Designing a nanobody against a cupin domain-containing protein

This site on a cupin domain-containing protein from the Terrabacteria group posed a problem of polar recognition. It consisted mostly of loops, with exposed backbone and charges of both signs, so a binder had to replace the water around those groups with well-placed partners.

Target sequence: MKVTRVSSDEEGGSHFEDLDVPLEPSGYGSLSQLVPAAGVYFRETPVGGALDFHNAPRRQFIVNLSGCVEIETTDGEKRQLRAGDIMLADDVTGRGHITRDIEGPRRSLFLPLPEDFDIRPWQARDRG

Starting nanobody: EVQLVESGGGLVQAGGSLRLSCVASGITLGDYNLAWYRQPPGNERDWVATIKPYKTYYADSVKGRFTVSRDNAKNTLYLQMNSLEPEDTATYYCWDPEHYIWGQGTLVTVSS

The two are predicted to dock like this:
């Protein structure tokens, strides 16, 4: 299952990384390992807004429910996220990213994660 | 009304110090990251410092010279700026990423 990560390098620049959440067969369907989250915020975002470069308040999932947002990192890469897309906001230091409302109003869930959350099992590796 | 108000900017000689304050109203600054950014004249807004509940982070250009701190009782974020250089000239903004709020900015001018 795909998750789009935004993270900061040592120089304060932001970058996208494609994560793949491993799922294993589990009776009817497939499940990941349980991911501990502190809770959930329900959020609505007004139409037509844009935020210049800003960093995240904490490591958190952002699950898009409706609308479309464009995220731009400091290297100039842009990605549009729509209903069903999941972002990991991990740029808690550094310059952060730009957010542009492409299609609103947007509805989303924010799921705060522990500081020590280990993303390495989700990161791309050499695949044969 | 929810807002962040910066103060403490001004004109200072190179080598001098300033302390910036950012007071929140209409919200309570909680246990989440807060940050200072700055925008030099004619340039883009850039990150300066982030304070987490138990750790601080700084851009390389200010490390060792600037200290970010917070006083939850006063609902205030601070930036202590020492050994100021002309390159530190900018409008300084506090950033609350939980509520997606920028302050109005406070101008710091460092003369040589």

All structures and changes in binding described here were computed by a model that assesses predicted interfaces, and none was measured. Numbering is sequential along each chain and follows no antibody scheme.

At the start, the nanobody's framework held target Thr93, Gly94 and Arg95, while its CDR1 and CDR3 loops met the target stretch from His54 to Arg58. CDR3 also reached the target's strands, and CDR2 lay by target Thr93 and Glu115. Each variant was built on and compared with the working design, the best one up to that point. All mutations were in the nanobody.

Variant 1. In CDR2, p.Lys52Arg replaced a lysine salt-bridged to target Glu115, and p.Tyr57His replaced a ring resting on target Thr93. The predicted effect was positive, and this became the working design. Both new residues kept those partners, and binder Asn33 gained a hydrogen bond to the backbone of target Ala56. Arginine's broader charged group may have suited the glutamate, but neither mutation was tested alone.

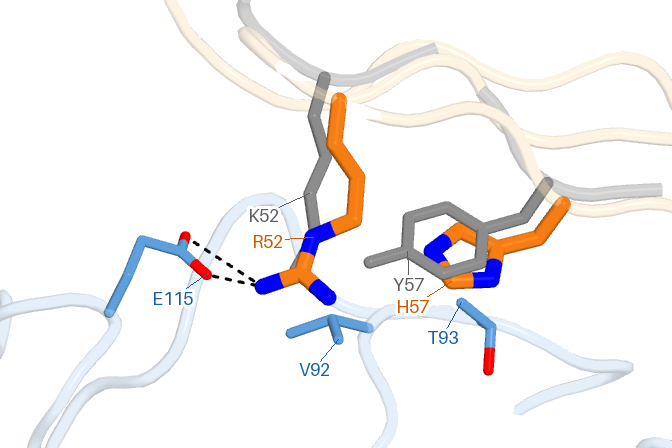
Close-up of p.Lys52Arg and p.Tyr57His, with old side chains gray, new ones orange, and target Val92, Thr93 and Glu115 blue. Each close-up shows one of several predicted models, with close polar atoms joined by dashes; some don't hold up in repeat predictions, and the text doesn't count them.

Variant 2. The CDR3 mutations were p.Glu98Tyr and p.Tyr100Ile. The glutamate had hydrogen-bonded to target Tyr41 and paired with target Arg58, while the tyrosine lay against target Arg43, Leu51 and Phe110. Binding was predicted to diminish sharply. The nanobody could not be placed reliably, so the lost charge pair was only a plausible cause.

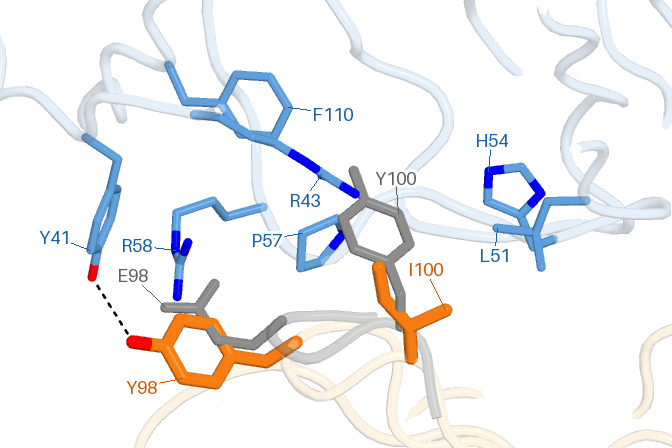
Mutations p.Glu98Tyr and p.Tyr100Ile with target Tyr41, Arg43, Leu51, Arg58 and Phe110.

Variant 3. In CDR1, p.Tyr32Asn changed a residue that grazed target Pro57 and Arg58, and p.Asn33Met changed one that hydrogen-bonded to the backbone of target Ala56 and Pro57. The pair was predicted to be severely damaging. No dependable structure emerged, although methionine's inability to reproduce an amide's hydrogen bonds may have mattered.

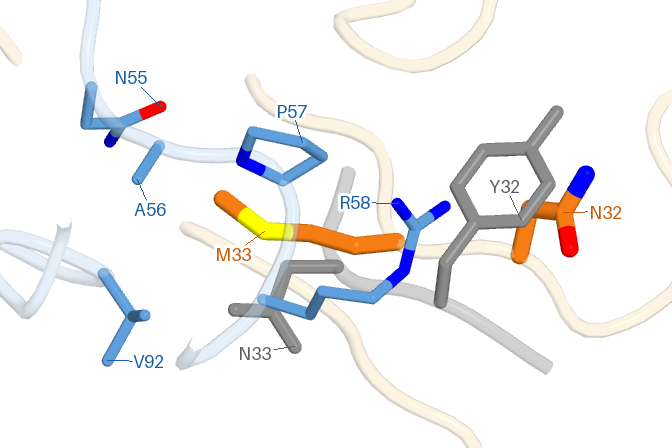
Mutations p.Tyr32Asn and p.Asn33Met beside target Ala56, Pro57 and Arg58.

Variant 4. Here p.Pro97Val replaced a proline nestled against target Ala56 and Pro57, while p.Glu98Asp shortened the acid that reached target Tyr41 and Arg58. This was predicted to destabilize the complex greatly, and its geometry was left uncertain. Since the charge was conserved, side-chain reach or proline's restraint on the loop probably counted.

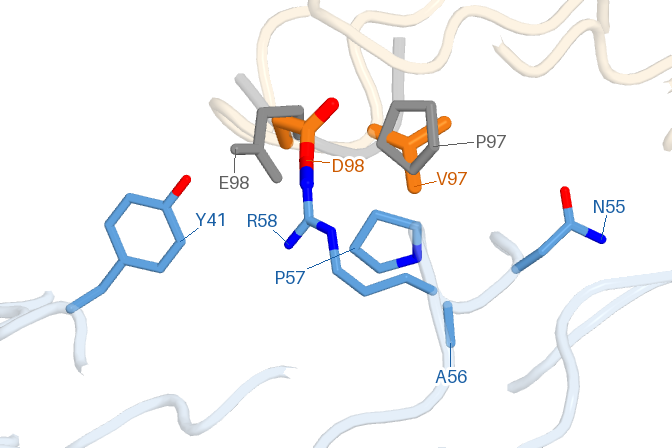
Mutations p.Pro97Val and p.Glu98Asp with target Tyr41, Ala56, Pro57 and Arg58.

Variant 5. Mutations p.Asn33Gly and p.Pro97Phe altered two residues that both contacted target Ala56 and Pro57. The predicted effect was strongly negative, with no trustworthy binding arrangement. Removing an amide and adding a bulky ring may have spoiled the fit around that loop.

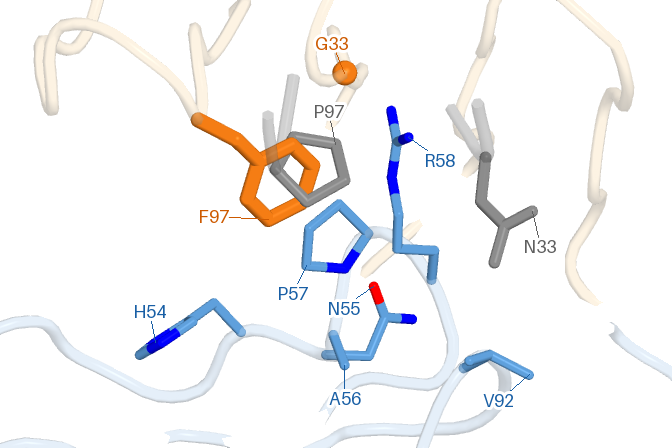
Mutations p.Asn33Gly and p.Pro97Phe near target Asn55, Ala56 and Pro57.

Variant 6. Mutation p.Tyr54Ser changed a CDR2 residue with no lasting contact, and p.Tyr100Glu replaced the ring lying against target Arg43, Leu51 and Phe110. Together they were predicted to boost binding, and both entered the working design. Binder Ser54 hydrogen-bonded to target Glu115, while binder Glu100 formed a salt bridge with target Arg43 and still touched target Leu51. Either new polar interaction could have outweighed the lost aromatic contact.

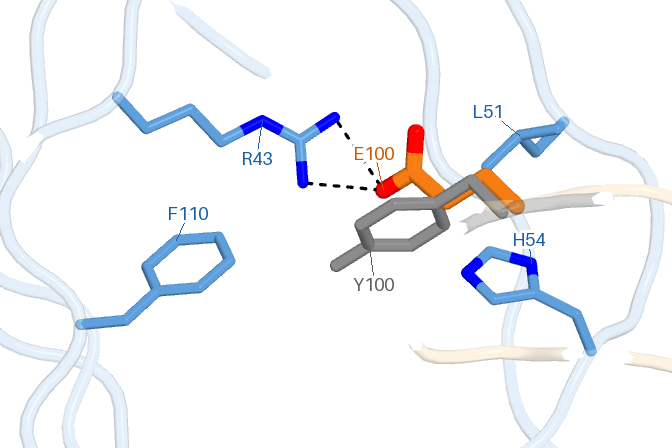
Mutation p.Tyr100Glu with target Arg43, Leu51, His54 and Phe110.

Variant 7. With p.Tyr32Arg and p.Glu100Phe, the residues replaced were a tyrosine now leaning on target Pro57 and the acid paired with target Arg43. The combination was predicted to be very damaging. The phenylalanine touched target Arg43, Leu51 and Phe110 but offered no charge, and the new arginine found no steady partner. Binder Asn33 also lost hydrogen bonds to the target backbone, suggesting trouble in both CDRs.

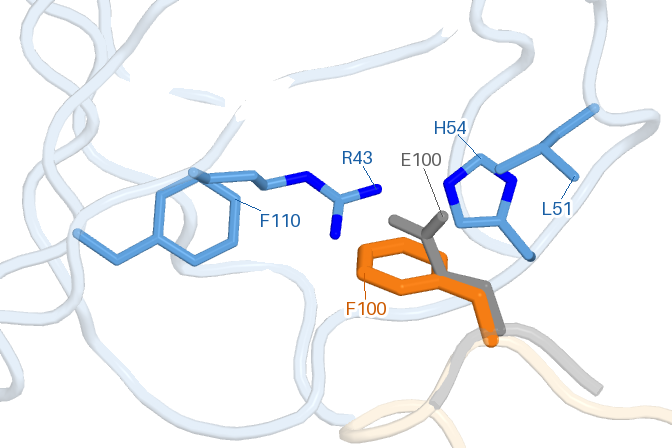
Mutation p.Glu100Phe with target Arg43, Leu51, His54 and Phe110.

Variant 8. Mutation p.Tyr32Asp removed the ring from target Pro57, and p.Ser54Thr added a methyl group to the serine bonded to target Glu115. The predicted effect was negative. The aspartate made no stable contact, and the threonine only brushed target Glu115. Binder Asn33 and Glu98 lost hydrogen bonds too, so part of the cost may have been indirect.

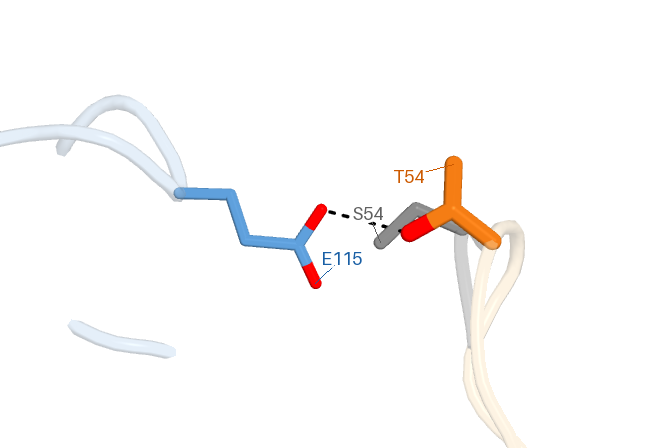
Mutation p.Ser54Thr beside target Glu115.

Variant 9. In CDR2, p.Pro53Asp replaced a proline that skimmed target Glu115, and p.His57Tyr restored the original ring at target Thr93. The pair was predicted to be advantageous and was carried into the working design. The tyrosine kept that contact, and binder Thr50 joined it while giving up a hydrogen bond to target Asn55. The aspartate had no consistent partner, and the contacts did not clearly explain the gain.

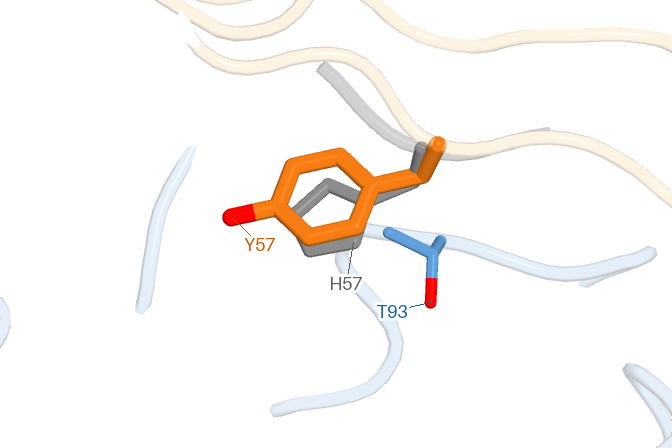
Mutation p.His57Tyr beside target Thr93.

Variant 10. Mutation p.Ala35Thr enlarged a residue just within reach of target Asn55, and p.Glu100Val removed the acid at target Arg43. Binding was predicted to diminish. The threonine hydrogen-bonded to target Asn55, but binder Tyr37 lost its bond to that side chain, and the valine retained only target Leu51. Apparently one hydrogen bond was traded for another while the salt bridge went unreplaced.

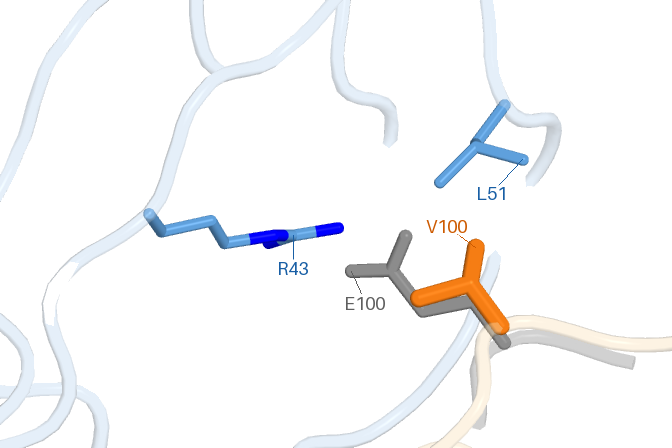
Mutation p.Glu100Val with target Arg43 and Leu51.

Variant 11. Here p.Tyr32Gln replaced the ring on target Pro57, and p.Glu100Tyr returned the partner of target Arg43 to its starting identity. This was predicted to destabilize the complex markedly. The glutamine made no steady contact, the tyrosine touched only target Leu51, and binder Asn33 shifted its hydrogen bonds from target Pro57 to target Ala56 and Val92. Both that shift and the missing charge could have contributed.

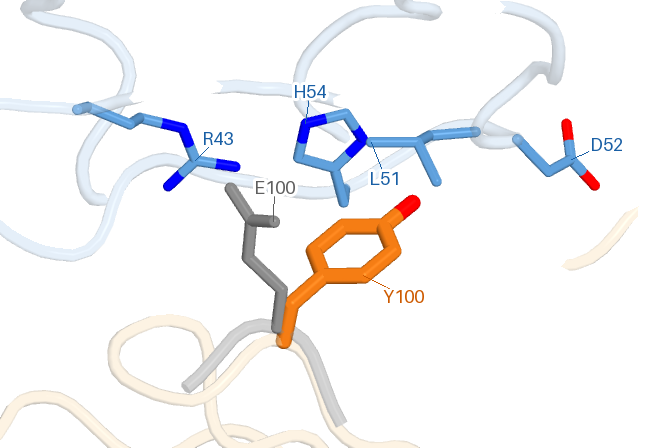
Mutation p.Glu100Tyr with target Arg43, Leu51, Asp52 and His54.

Variant 12. Mutation p.Tyr57Leu changed the ring at target Thr93, while p.Glu100Asp shortened the acid contacting target Arg43 and Leu51. The predicted effect was heavily negative, and no reliable placement was found. Aspartate may have fallen short of the arginine, though losing the ring could equally have been responsible.

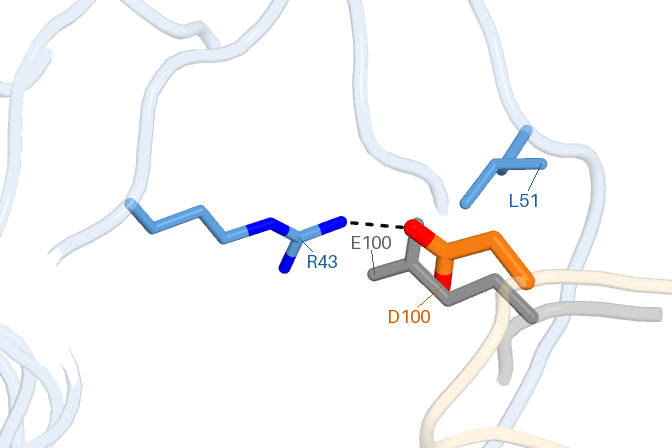
Mutation p.Glu100Asp with target Arg43 and Leu51.

Variant 13. Mutations p.Ala35Leu and p.Tyr57Asp replaced the small residue near target Asn55 and the ring against target Thr93. They were predicted to diminish binding greatly. Without a credible structure, crowding by leucine and the loss of aromatic surface remained guesses.

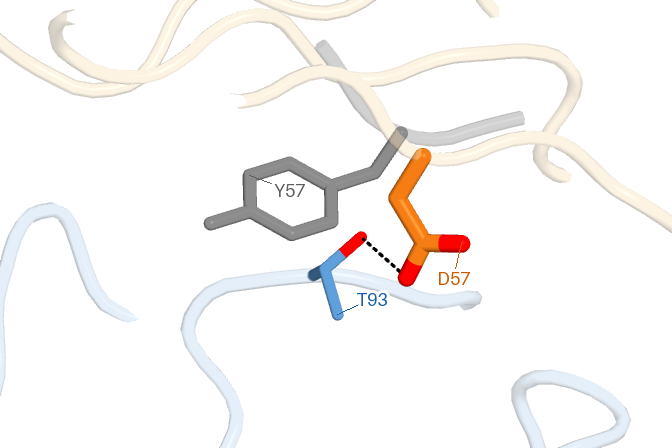
Mutation p.Tyr57Asp beside target Thr93.

Variant 14. Here p.Asn33Ser shortened a residue bonded to the backbone of target Pro57, and p.Glu100Gln neutralized the partner of target Arg43. The changes were predicted to be highly damaging. The serine kept the main-chain bond to target Pro57, but its side chain bonded to the backbone of target Val92 instead. The glutamine hydrogen-bonded to target Arg43, probably a poor substitute for a charge pair.

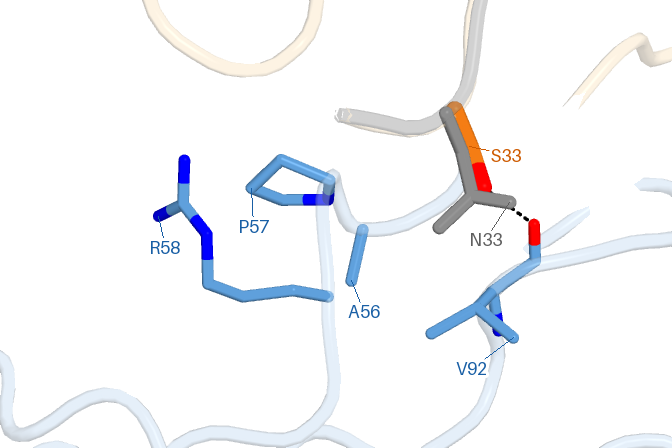
Mutation p.Asn33Ser with target Ala56, Pro57, Arg58 and Val92.

Variant 15. Mutation p.Arg52Asp reversed the charge paired with target Glu115, and p.Tyr57Glu replaced the ring at target Thr93. A large destabilization of the complex was predicted. The new glutamate still touched target Thr93, but the aspartate sat close to target Glu115, most likely turning attraction into repulsion.

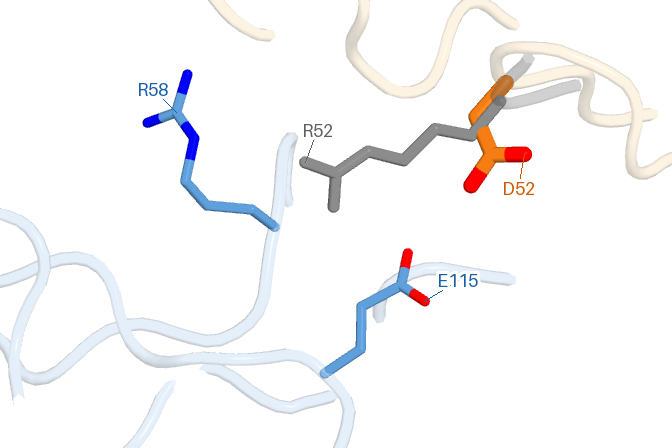
Mutation p.Arg52Asp with target Arg58 and Glu115.

Variant 16. Mutations p.Tyr32Asp and p.Tyr57Phe changed the tyrosines on target Pro57 and Thr93, respectively. The predicted effect was strongly negative, even though the aspartate formed a salt bridge with target Arg58 and the phenylalanine kept its contact. Binder Asn33 exchanged its side-chain bond to target Pro57 for others, and binder Tyr37 lost contacts with target Asn55 and Gly94. The new charge pair may have come at the expense of the surrounding fit.

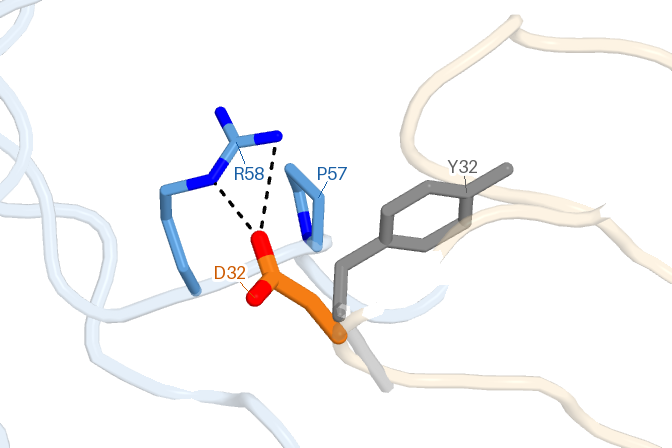
Mutation p.Tyr32Asp with target Pro57 and Arg58.

Variant 17. Mutation p.Tyr32Ile replaced the ring on target Pro57, alongside p.Glu100Gln at the salt bridge to target Arg43. Binding was predicted to diminish steeply. The isoleucine found no lasting contact, binder Asn33 lost part of its hold on target Pro57, and the glutamine offered the arginine only a hydrogen bond. Binder Asp53 also approached target Glu115, possibly adding repulsion.

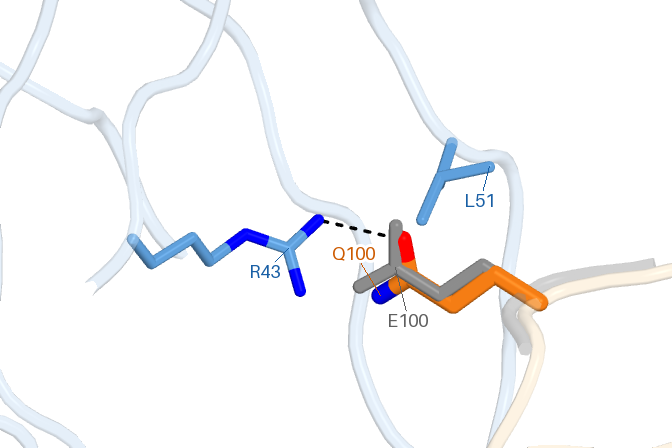
Mutation p.Glu100Gln with target Arg43 and Leu51.

The best design overall was variant 9, predicted to bind far better than the start. It carried p.Lys52Arg, p.Pro53Asp, p.Tyr54Ser and p.Tyr100Glu, with position 57 back to tyrosine. Its interface was modelled with confidence, although binder Asp53 and Ser54 made no steady contact in it.

Final sequence: EVQLVESGGGLVQAGGSLRLSCVASGITLGDYNLAWYRQPPGNERDWVATIRDSKTYYADSVKGRFTVSRDNAKNTLYLQMNSLEPEDTATYYCWDPEHEIWGQGTLVTVSS

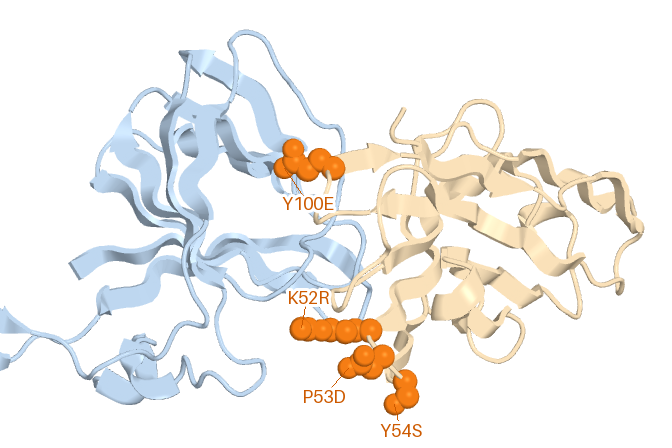
The whole final complex, with the target pale blue, the binder pale orange and side chains that differ from the start as orange spheres.

For this target, the predictions favored complementary charges with enough reach: binder Glu100 at target Arg43, binder Glu98 at target Arg58 and Tyr41, and binder Arg52 at target Glu115. Around target Pro57 they favored the binder's Tyr32 ring, Asn33 amide and rigid Pro97, along with a small Ala35 near target Asn55. At binder position 57, tyrosine or histidine suited target Thr93.

The rest of the interface relied largely on residues that were never varied. Binder Tyr37, Trp95 and Trp102 met target His54 and Asn55, binder Trp47 covered target Thr93 to Arg95, and binder Glu44 and Asp46 paired with target Arg95.

The predictions disfavored an acid at binder position 52, neutral or shorter residues at 98 and 100, and replacements at 32, 33, 35 and 97, even where these made new contacts. Because mutations always came in pairs, each single-position preference remained an inference, best supported for tyrosine at 32 and glutamate at 100.